A helical minibinder against a Burkholderiales lectin domain

An arginine stood out among the valine, leucine and phenylalanine side chains lining the strands of this site, offering a positive charge beside a largely nonpolar surface. It belonged to the target, a calcium-mediated lectin domain-containing protein from Burkholderiales. All structures described here were generated by modelling, and all effects on binding were predicted from them rather than measured.

Target sequence: MHTASQALAIERQASAQPSLAERVSRPKTRAILGLMRLNFLSVPQPTQPDTTTTGGGERDGIFNLPPNIAFGVTALVNSSAQQTIEVFVDDNAKPAATFQGAGTQDTNLNTQIVNSGKGKVRVVVTANGKPSKIGSRQVDLFKKTYFGLVGSEDGTDGDYNDGIAILNWPLG

Starting binder sequence: QKSKEEKFKEMLEEAVKVIKKILEFVLKNGDAEDALEVLEEGAKSVTSKWVRLFLKAFAYNLRFYFEYKKKR

Computed backbone of the complex, before any changes:
């Protein structure tokens, strides 16, 4: 019958919590994974976004949030250059959150919670002290949950994966 | 003329469409706690490194969101 979860759980003995293998072996989870692979492989060529993007276009990295809410920012880097990812609220001179790190194996710089102030949020990325080029987009899920995606390129290795940030609001 | 910036922005839009489609499907057909693990495992199987990186970062962000909600 189904023994895959036991074999995978043995490989994950270092965890004190249920392993990913145990969760993905559930019938409901397995069905979802199968459908995710099908959707991923058969995603149609984009012709037009279904949702209206805000904050994209001319000076990427700017998002307009509802005022006085909490949002989460997660940063991830993939570059040997020292990345600094800064989140500014309402054009304040000091960032509300700063992430720093380097690494070529998709290094997670964790998540910080930030208050949106009056709602203008700007993400800036520098690499070894030099400004990176920014691209950003917003994802609206059911008009209830929003994500901001930020990618950057520092120009040293030609990949636009050097420093990225994901914003999620609202948290509350 | 397609600069590196234009190519990146096109790939970013593709990543947005993929992420939105997967999340809409997962959230409609599963519970929110399973969506995180589906995204984390799915990110390991994606061959496009841009989509993989955004899926990984997105999964970390979503894991934080669910853990934050559980504590509150």
């Amino acid at each position: 019958m189904h023994t895959a979860s036991q074999a995978l759980a043995i490989e994950r003995q270092a965890s004190a919590q249920p392993s990913l293998a145990e969760r993905v072996s559930r019938p409901k989870t397995r069905a979802i994974l199968g459908l995710m692979r099908l959707n991923f492989l058969s995603v149609p060529q984009p012709t037009q976004p279904d949702t209206t993007t805000t904050g994209g276009g001319e000076r990427d990295g700017i998002f307009n949030l509802p005022p006085n809410i909490a949002f989460g920012v997660t940063a991830l880097v993939n570059s040997s250059a020292q990345q600094t990812i800064e989140v500014f609220v309402d054009d304040n001179a000091k960032p509300a959150a700063t992430f720093q790190g380097a690494g070529t194996q998709d290094t997670n710089l964790n998540t910080q919670i930030v208050n949106s102030g009056k709602g203008k949020v700007r993400v800036v990325v520098t690499a070894n002290g030099k400004p990176s080029k920014i691209g950003s987009r917003q994802v609206d899920l059911f008009k209830k949950t929003y994500f901001g995606l930020v990618g950057s390129e520092d120009g040293t290795d030609g990949d636009y994966n050097d420093g990225i940030a994901i914003l999620n609001w609202p948290l509350g | 003329q397609k600069s590196k910036e234009e190519k990146f922005k096109e790939m970013l839009e593709e990543a947005v469409k993929v992420i939105k489609k997967i999340l809409e499907f997962v959230l409609k057909n599963g519970d929110a706690e399973d969506a995180l693990e589906v995204l984390e495992e799915g990110a390991k199987s994606v061959t496009s490194k841009w989509v993989r990186l955004f899926l990984k970062a997105f999964a970390y962000n979503l894991r934080f969101y669910f853990e934050y909600k559980k504590k509150r």

The 72-residue binder met that arginine, Arg137, with Leu12, Glu13 and Val16 of helix 1. Helix 2 touched a helical part of the target around Ile32, while helix 3 lay across target Leu76, Phe147 and Ile166. Each trial substituted binder residues in the parent sequence, meaning the best design at that point.

In trial 1, Phe25Met + Lys28Leu left predicted binding about the same. Both helix 1 positions kept their partners, methionine resting on target Leu35 and leucine on target Phe142. Although the binder shifted, neither side chain found an additional contact, and the starting design remained the parent sequence.

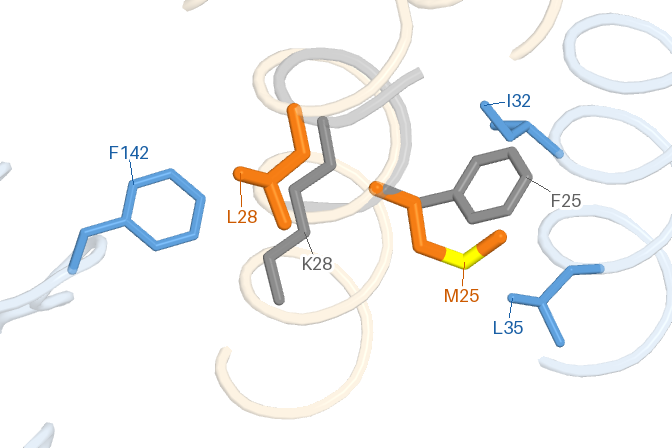
Phe25Met + Lys28Leu with the old binder laid onto the new pose, showing old side chains in gray, new ones in orange and target Ile32, Leu35 and Phe142 in blue. The close-ups each come from a single predicted structure, whose polar contacts are dashed; a bond that most other predictions lack is treated as absent in the text.

Trial 2, Lys21Gln + Phe25Tyr + Leu27Tyr, was predicted to boost binding. Along helix 1, Tyr25 retained target Leu35 and added Ile32. Where Leu27 had only grazed target Phe142, Tyr27 lay against it and hydrogen-bonded to Thr145. Position 21 traded a faint contact with target Asn39 for one with Met36. Tyrosine's ring and hydroxyl plausibly suited these mixed surroundings, though no substitution was isolated. All three were carried forward.

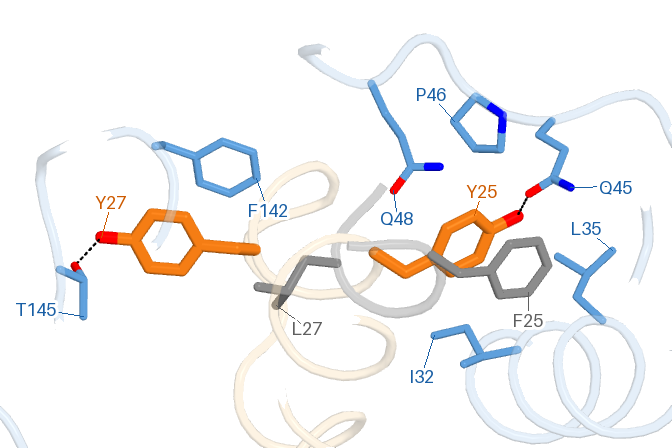
Phe25Tyr + Leu27Tyr among target residues including Ile32, Leu35, Phe142 and Thr145.

With Val16Ala + Val26Gly + Trp50Leu, trial 3 outperformed the parent sequence in silico. In helix 3, Trp50 had only skimmed target Asp159, whereas leucine settled against Asn161. Ala16 loosened valine's contacts with target Arg137, Val139 and Leu149, and position 26 had no lasting partner in either form. Smaller side chains may have let the binder reseat, since its Ile19 now reached target Leu149 and its Lys20 reached Phe147. This variant became the parent sequence.

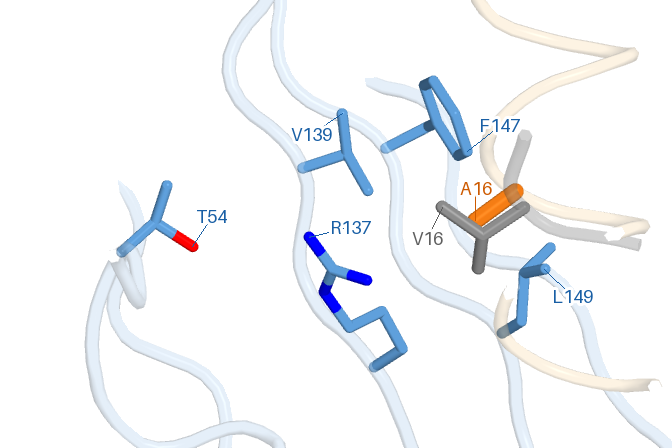
Val16Ala beside target Arg137, Val139, Phe147 and Leu149.

Trial 4, Glu14Leu + Tyr27Phe + Glu37Tyr, made little difference in silico. Neither glutamate had engaged the target consistently, but Leu14 found target Phe40, and Tyr37 in helix 2 found target Leu20 and Thr29. Phe27, however, lost tyrosine's contacts with target Leu141, Phe142 and Leu171. Gains and losses may have cancelled, and the parent sequence was kept.

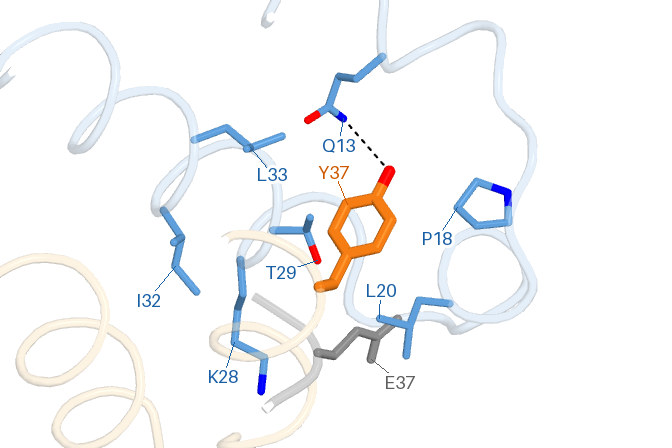
Glu37Tyr with surrounding target residues, including Leu20 and Thr29.

The variant in trial 5, Ala16Ile + Tyr25Leu + Ala57Lys, was predicted to bind far more weakly. It could not be placed reliably on the target, so only the old contacts offered a clue. Ala57 in helix 3 had fitted against target Leu76 and Ile166, a nonpolar spot that would probably accommodate a long, charged lysine poorly. The two helix 1 substitutions could also have contributed, and none of the three was retained.

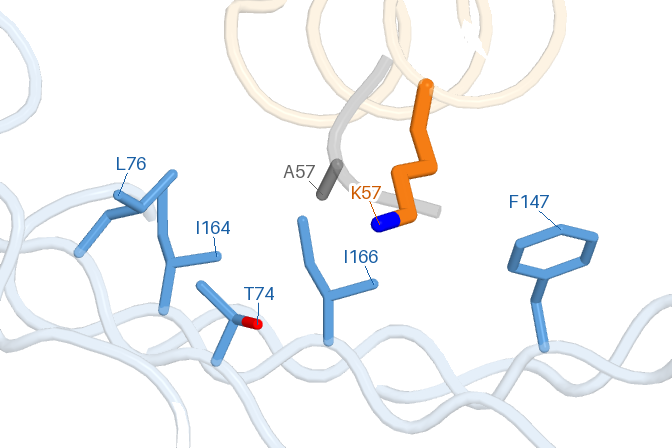
Ala57Lys with target Thr74, Leu76, Phe147, Ile164 and Ile166.

In trial 6, Glu13Asp + Tyr60Phe + Tyr68Gln performed on a par with the parent sequence in silico. The shorter Asp13 preserved the salt bridge to target Arg137, and Phe60 covered target Leu76 and Asn108 as tyrosine had, suggesting that the hydroxyl was dispensable. Gln68, near the end of helix 3, gave up target Ile113 without an evident net cost. The substitutions were not adopted.

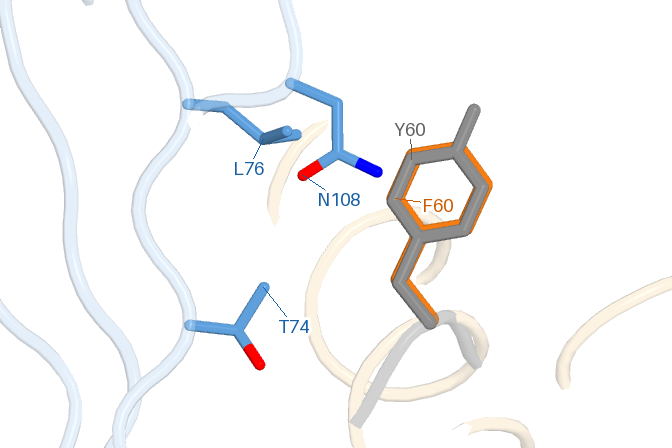
Tyr60Phe beside target Thr74, Leu76 and Asn108.

Trial 7, Glu37Gly + Phe58Leu + Phe64Leu, was predicted to diminish binding greatly. Leu58 still touched target Phe147 and Ile166 but no longer Asn168, and Leu64 kept target Thr111 but lost Ile113. The smaller side chains probably covered the strands less fully than the rings had. Position 37 lacked a stable contact before and after, although glycine may have loosened helix 2, whose Val38 left target Ile32. The parent sequence stood.

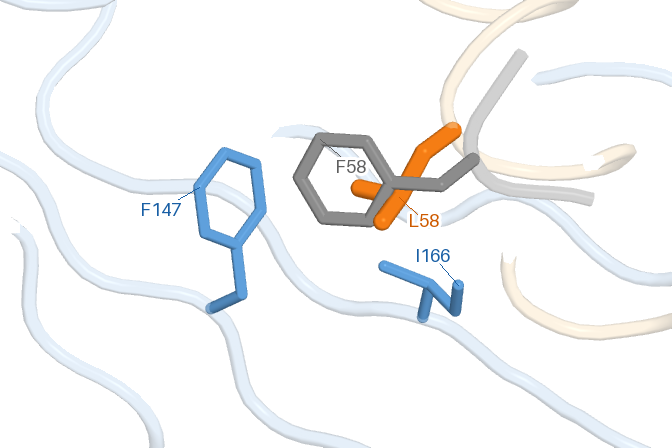
Phe58Leu near target Phe147 and Ile166, with the old binder laid onto the new pose.

For Glu5Tyr + Glu24Asp + Tyr27Phe, in trial 8, predicted binding was essentially unchanged. Tyr5 kept glutamate's contact with target Tyr160, added Lys133, and hydrogen-bonded to target Asp60 and the backbone of Ile134. Farther along helix 1, Asp24 and Phe27 largely withdrew from target Leu141 and Phe142, though Phe27 retained Leu171. One end of the helix seemed to gain what the other lost, and nothing was carried forward.

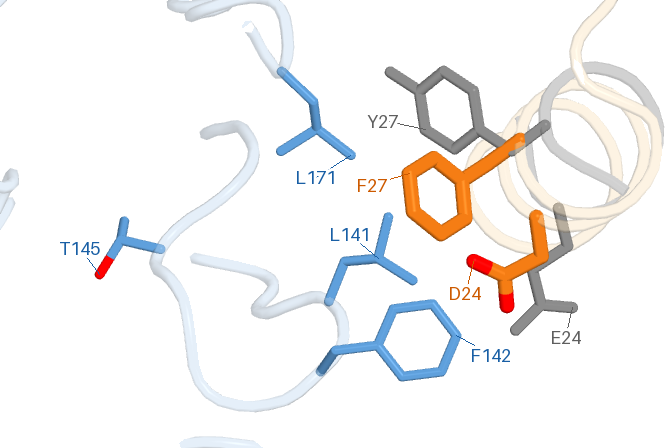
Tyr27Phe + Glu24Asp with target Leu141, Phe142, Thr145 and Leu171.

Trial 9 introduced Ala32Leu + Lys69Asn, and the design was predicted to bind more tightly. The local contacts did not explain why: binder residue 32 in helix 2 only brushed target Leu171 in either form, and residue 69 in helix 3 never had a regular partner. Elsewhere, binder Tyr65 gained target Ile113 while binder Leu62 lost Leu171. Both substitutions entered the parent sequence.

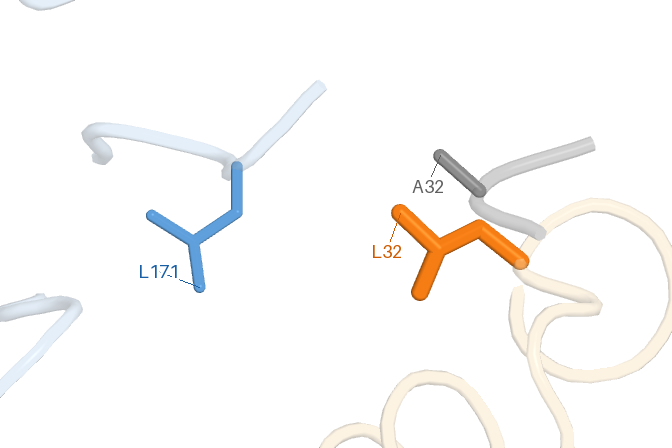
Ala32Leu next to target Leu171.

In trial 10, Lys28Arg + Asn29Glu + Tyr60Gln underperformed by a wide margin in silico. Gln60 exchanged the ring's packing against target Leu76 and Asn108 for contact with Thr74 and a hydrogen bond to Asn108. At the end of helix 1, Arg28, like the lysine before it, had no consistent partner, and Glu29 came just within reach of the target's Lys28. The binder moved, drawing its Ile19 off target Phe147 and Leu149 and its Lys20 off Phe147. That lost packing may have mattered, but this trial could not assign it to one substitution. The variant was dropped.

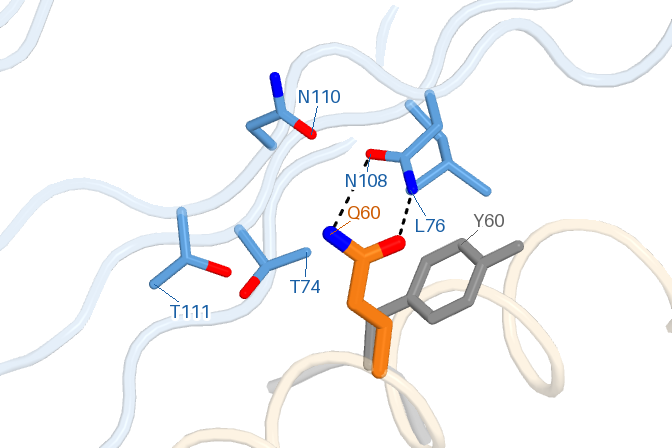
Tyr60Gln among target residues including Thr74, Leu76 and Asn108.

Trial 11, Glu5Lys + Glu24Asp + Ser45Thr, was predicted to bind about as well as the parent sequence. Where Glu5 had made only glancing contact with target Tyr160, lysine rested on it, formed a salt bridge with target Asp60 and hydrogen-bonded to the Ile134 backbone. Perhaps offsetting this, binder residues 24 and 27 both lost target Leu141 and Phe142. Position 45 in helix 2 stayed unengaged, and the parent sequence was unchanged.

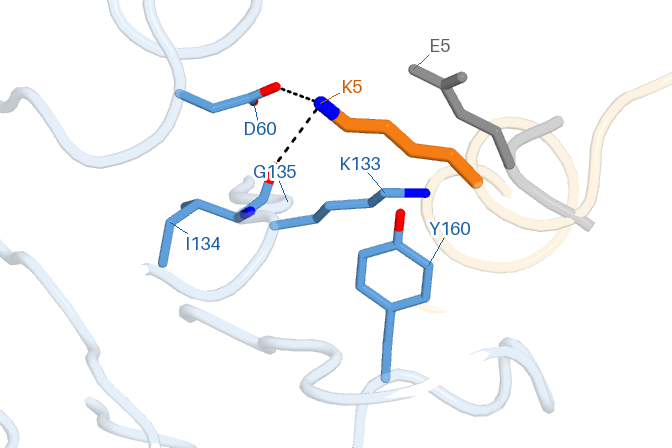
Glu5Lys with target Asp60, Lys133, Ile134, Gly135 and Tyr160.

Val18Leu + Leu53Arg + Asn61Val, in trial 12, was predicted to diminish binding. In helix 3, Arg53 formed a salt bridge with target Asp106 but abandoned leucine's nonpolar partners, Leu76 and Ile164. Val61 lay against target Thr74 and Ile166, but its side chain could not replace asparagine's hydrogen bonds to Thr74, Asn168 and the Gly72 backbone. Leu18 in helix 1 added target Met36 to its contact with Phe40. Either helix 3 loss could have outweighed the gains, and the set was discarded.

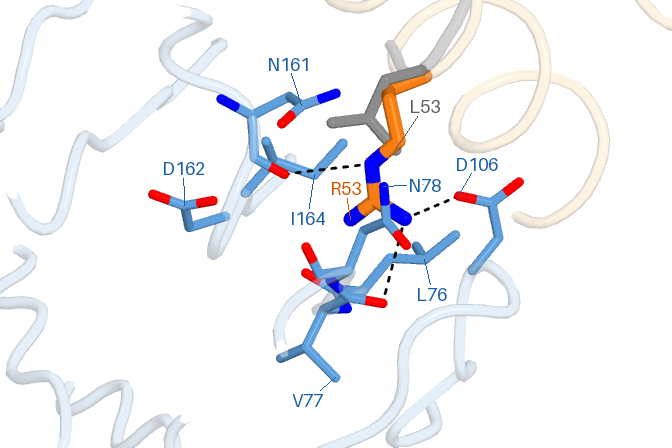
Leu53Arg amid target Leu76, Asn78, Asp106, Asn161 and Ile164.

In trial 13, Lys4Phe + Lys44Ala + Lys56Arg underperformed in silico. Lys4 had lain along target Asp157 and Gly158 and hydrogen-bonded to the Asp157 backbone, whereas phenylalanine, with no side-chain donor, kept only Gly158. Arg56 preserved the salt bridge to target Asp106 but lost lysine's contact with Leu76. Position 44 had no stable partner either way, so the other two substitutions seemed the likelier causes. None was kept.

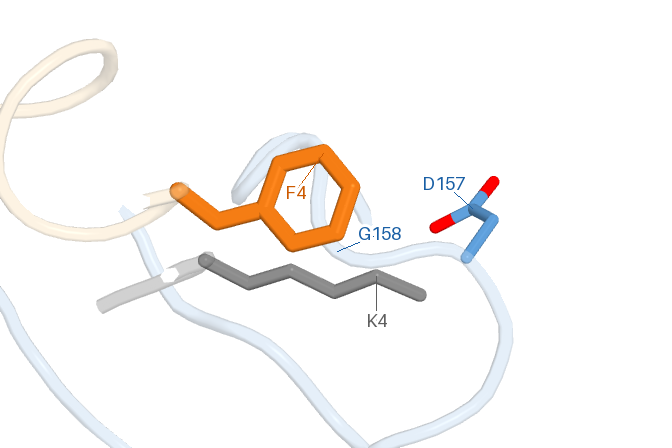
Lys4Phe beside target Asp157 and Gly158.

Trial 14, Ile19Val + Glu37Met + Leu53Ala, gave a design predicted to bind more weakly. Val19 fell short of target Phe147 and Leu149, both of which isoleucine had reached. Ala53 retained target Ile164 but lost Leu76, Asp106 and Asn161. New contacts from Met37 to target Leu20 and Val24 apparently did not make up for the thinner packing over the strands, and the parent sequence was retained.

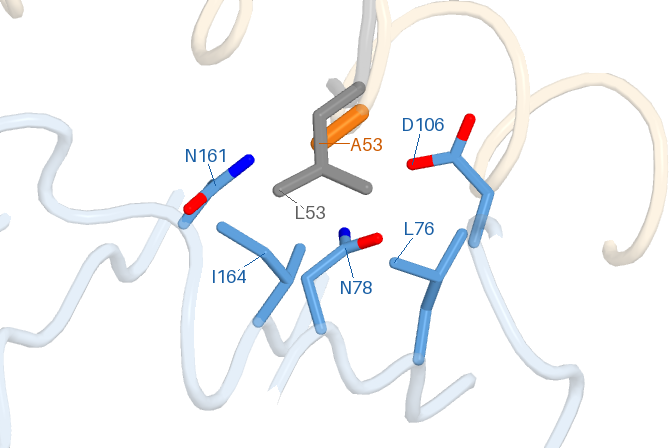
Leu53Ala with target Leu76, Asn78, Asp106, Asn161 and Ile164.

In trial 15, Lys28Arg + Asn29Glu was predicted to diminish binding sharply. Neither original residue had held a lasting contact; Arg28 now leaned on target Phe142 and Glu29 grazed the target's Lys28, which hardly accounted for the loss. As in trial 10, however, the binder shifted and its Ile19 left target Phe147 and Leu149, suggesting an indirect effect on how helix 1 was seated. The pair was not adopted. Because it sufficed for a large predicted loss, the outcome of trial 10 could not be pinned on Tyr60Gln.

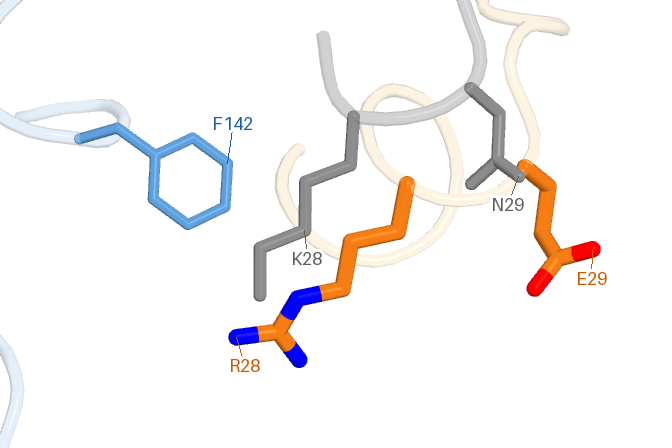
Lys28Arg + Asn29Glu near target Phe142.

The best design overall came from trial 9 and was predicted to bind far more tightly than the starting design, with a confidently modelled interface. It carried Val16Ala + Lys21Gln + Phe25Tyr + Val26Gly + Leu27Tyr + Ala32Leu + Trp50Leu + Lys69Asn.

Final binder sequence: QKSKEEKFKEMLEEAAKVIKQILEYGYKNGDLEDALEVLEEGAKSVTSKLVRLFLKAFAYNLRFYFEYNKKR

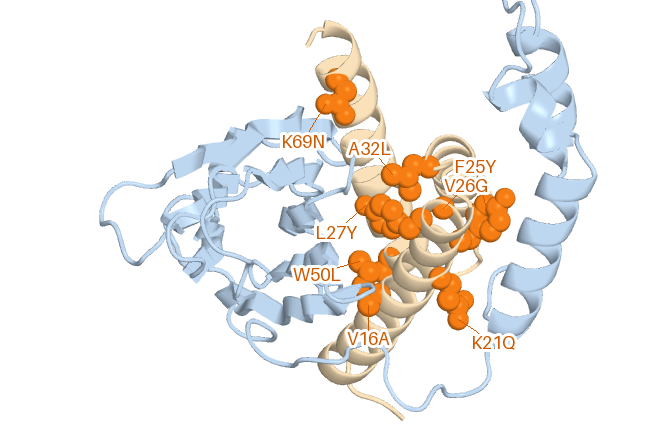
The final complex, with the target in pale blue, the binder in pale orange and side chains that differ from the start as orange spheres.

Taken together, the predictions favored close nonpolar coverage of the target's strands, although the grouped substitutions left each position's share uncertain. On binder helix 3, this meant leucine at 53 and a small residue at 57 against target Leu76, phenylalanines at 54 and 58 over Ile166, and aromatic rings at 60 and 64 toward Asn108 and Ile113. On helix 1, it meant Phe8 against target Tyr160, Ile19 reaching Phe147 and Leu149, and Tyr27 beside Leu141, Phe142 and Leu171. Smaller side chains at binder positions 16, 26 and 50 were favored as a group. Polar contacts completed the fit, with binder Asn61 hydrogen-bonded to the strands, an acid at 13 facing target Arg137, and lysines at 4 and 56 meeting the target's Asp157 backbone and Asp106.

The predictions disfavored sets that shortened binder residues 19, 53, 58 or 64, put a long positive side chain at 53 or 57, or removed hydrogen bonding at 4 or 61, as well as the pairing of Arg28 with Glu29. Extra peripheral contacts brought no net predicted gain when established packing was lost alongside them.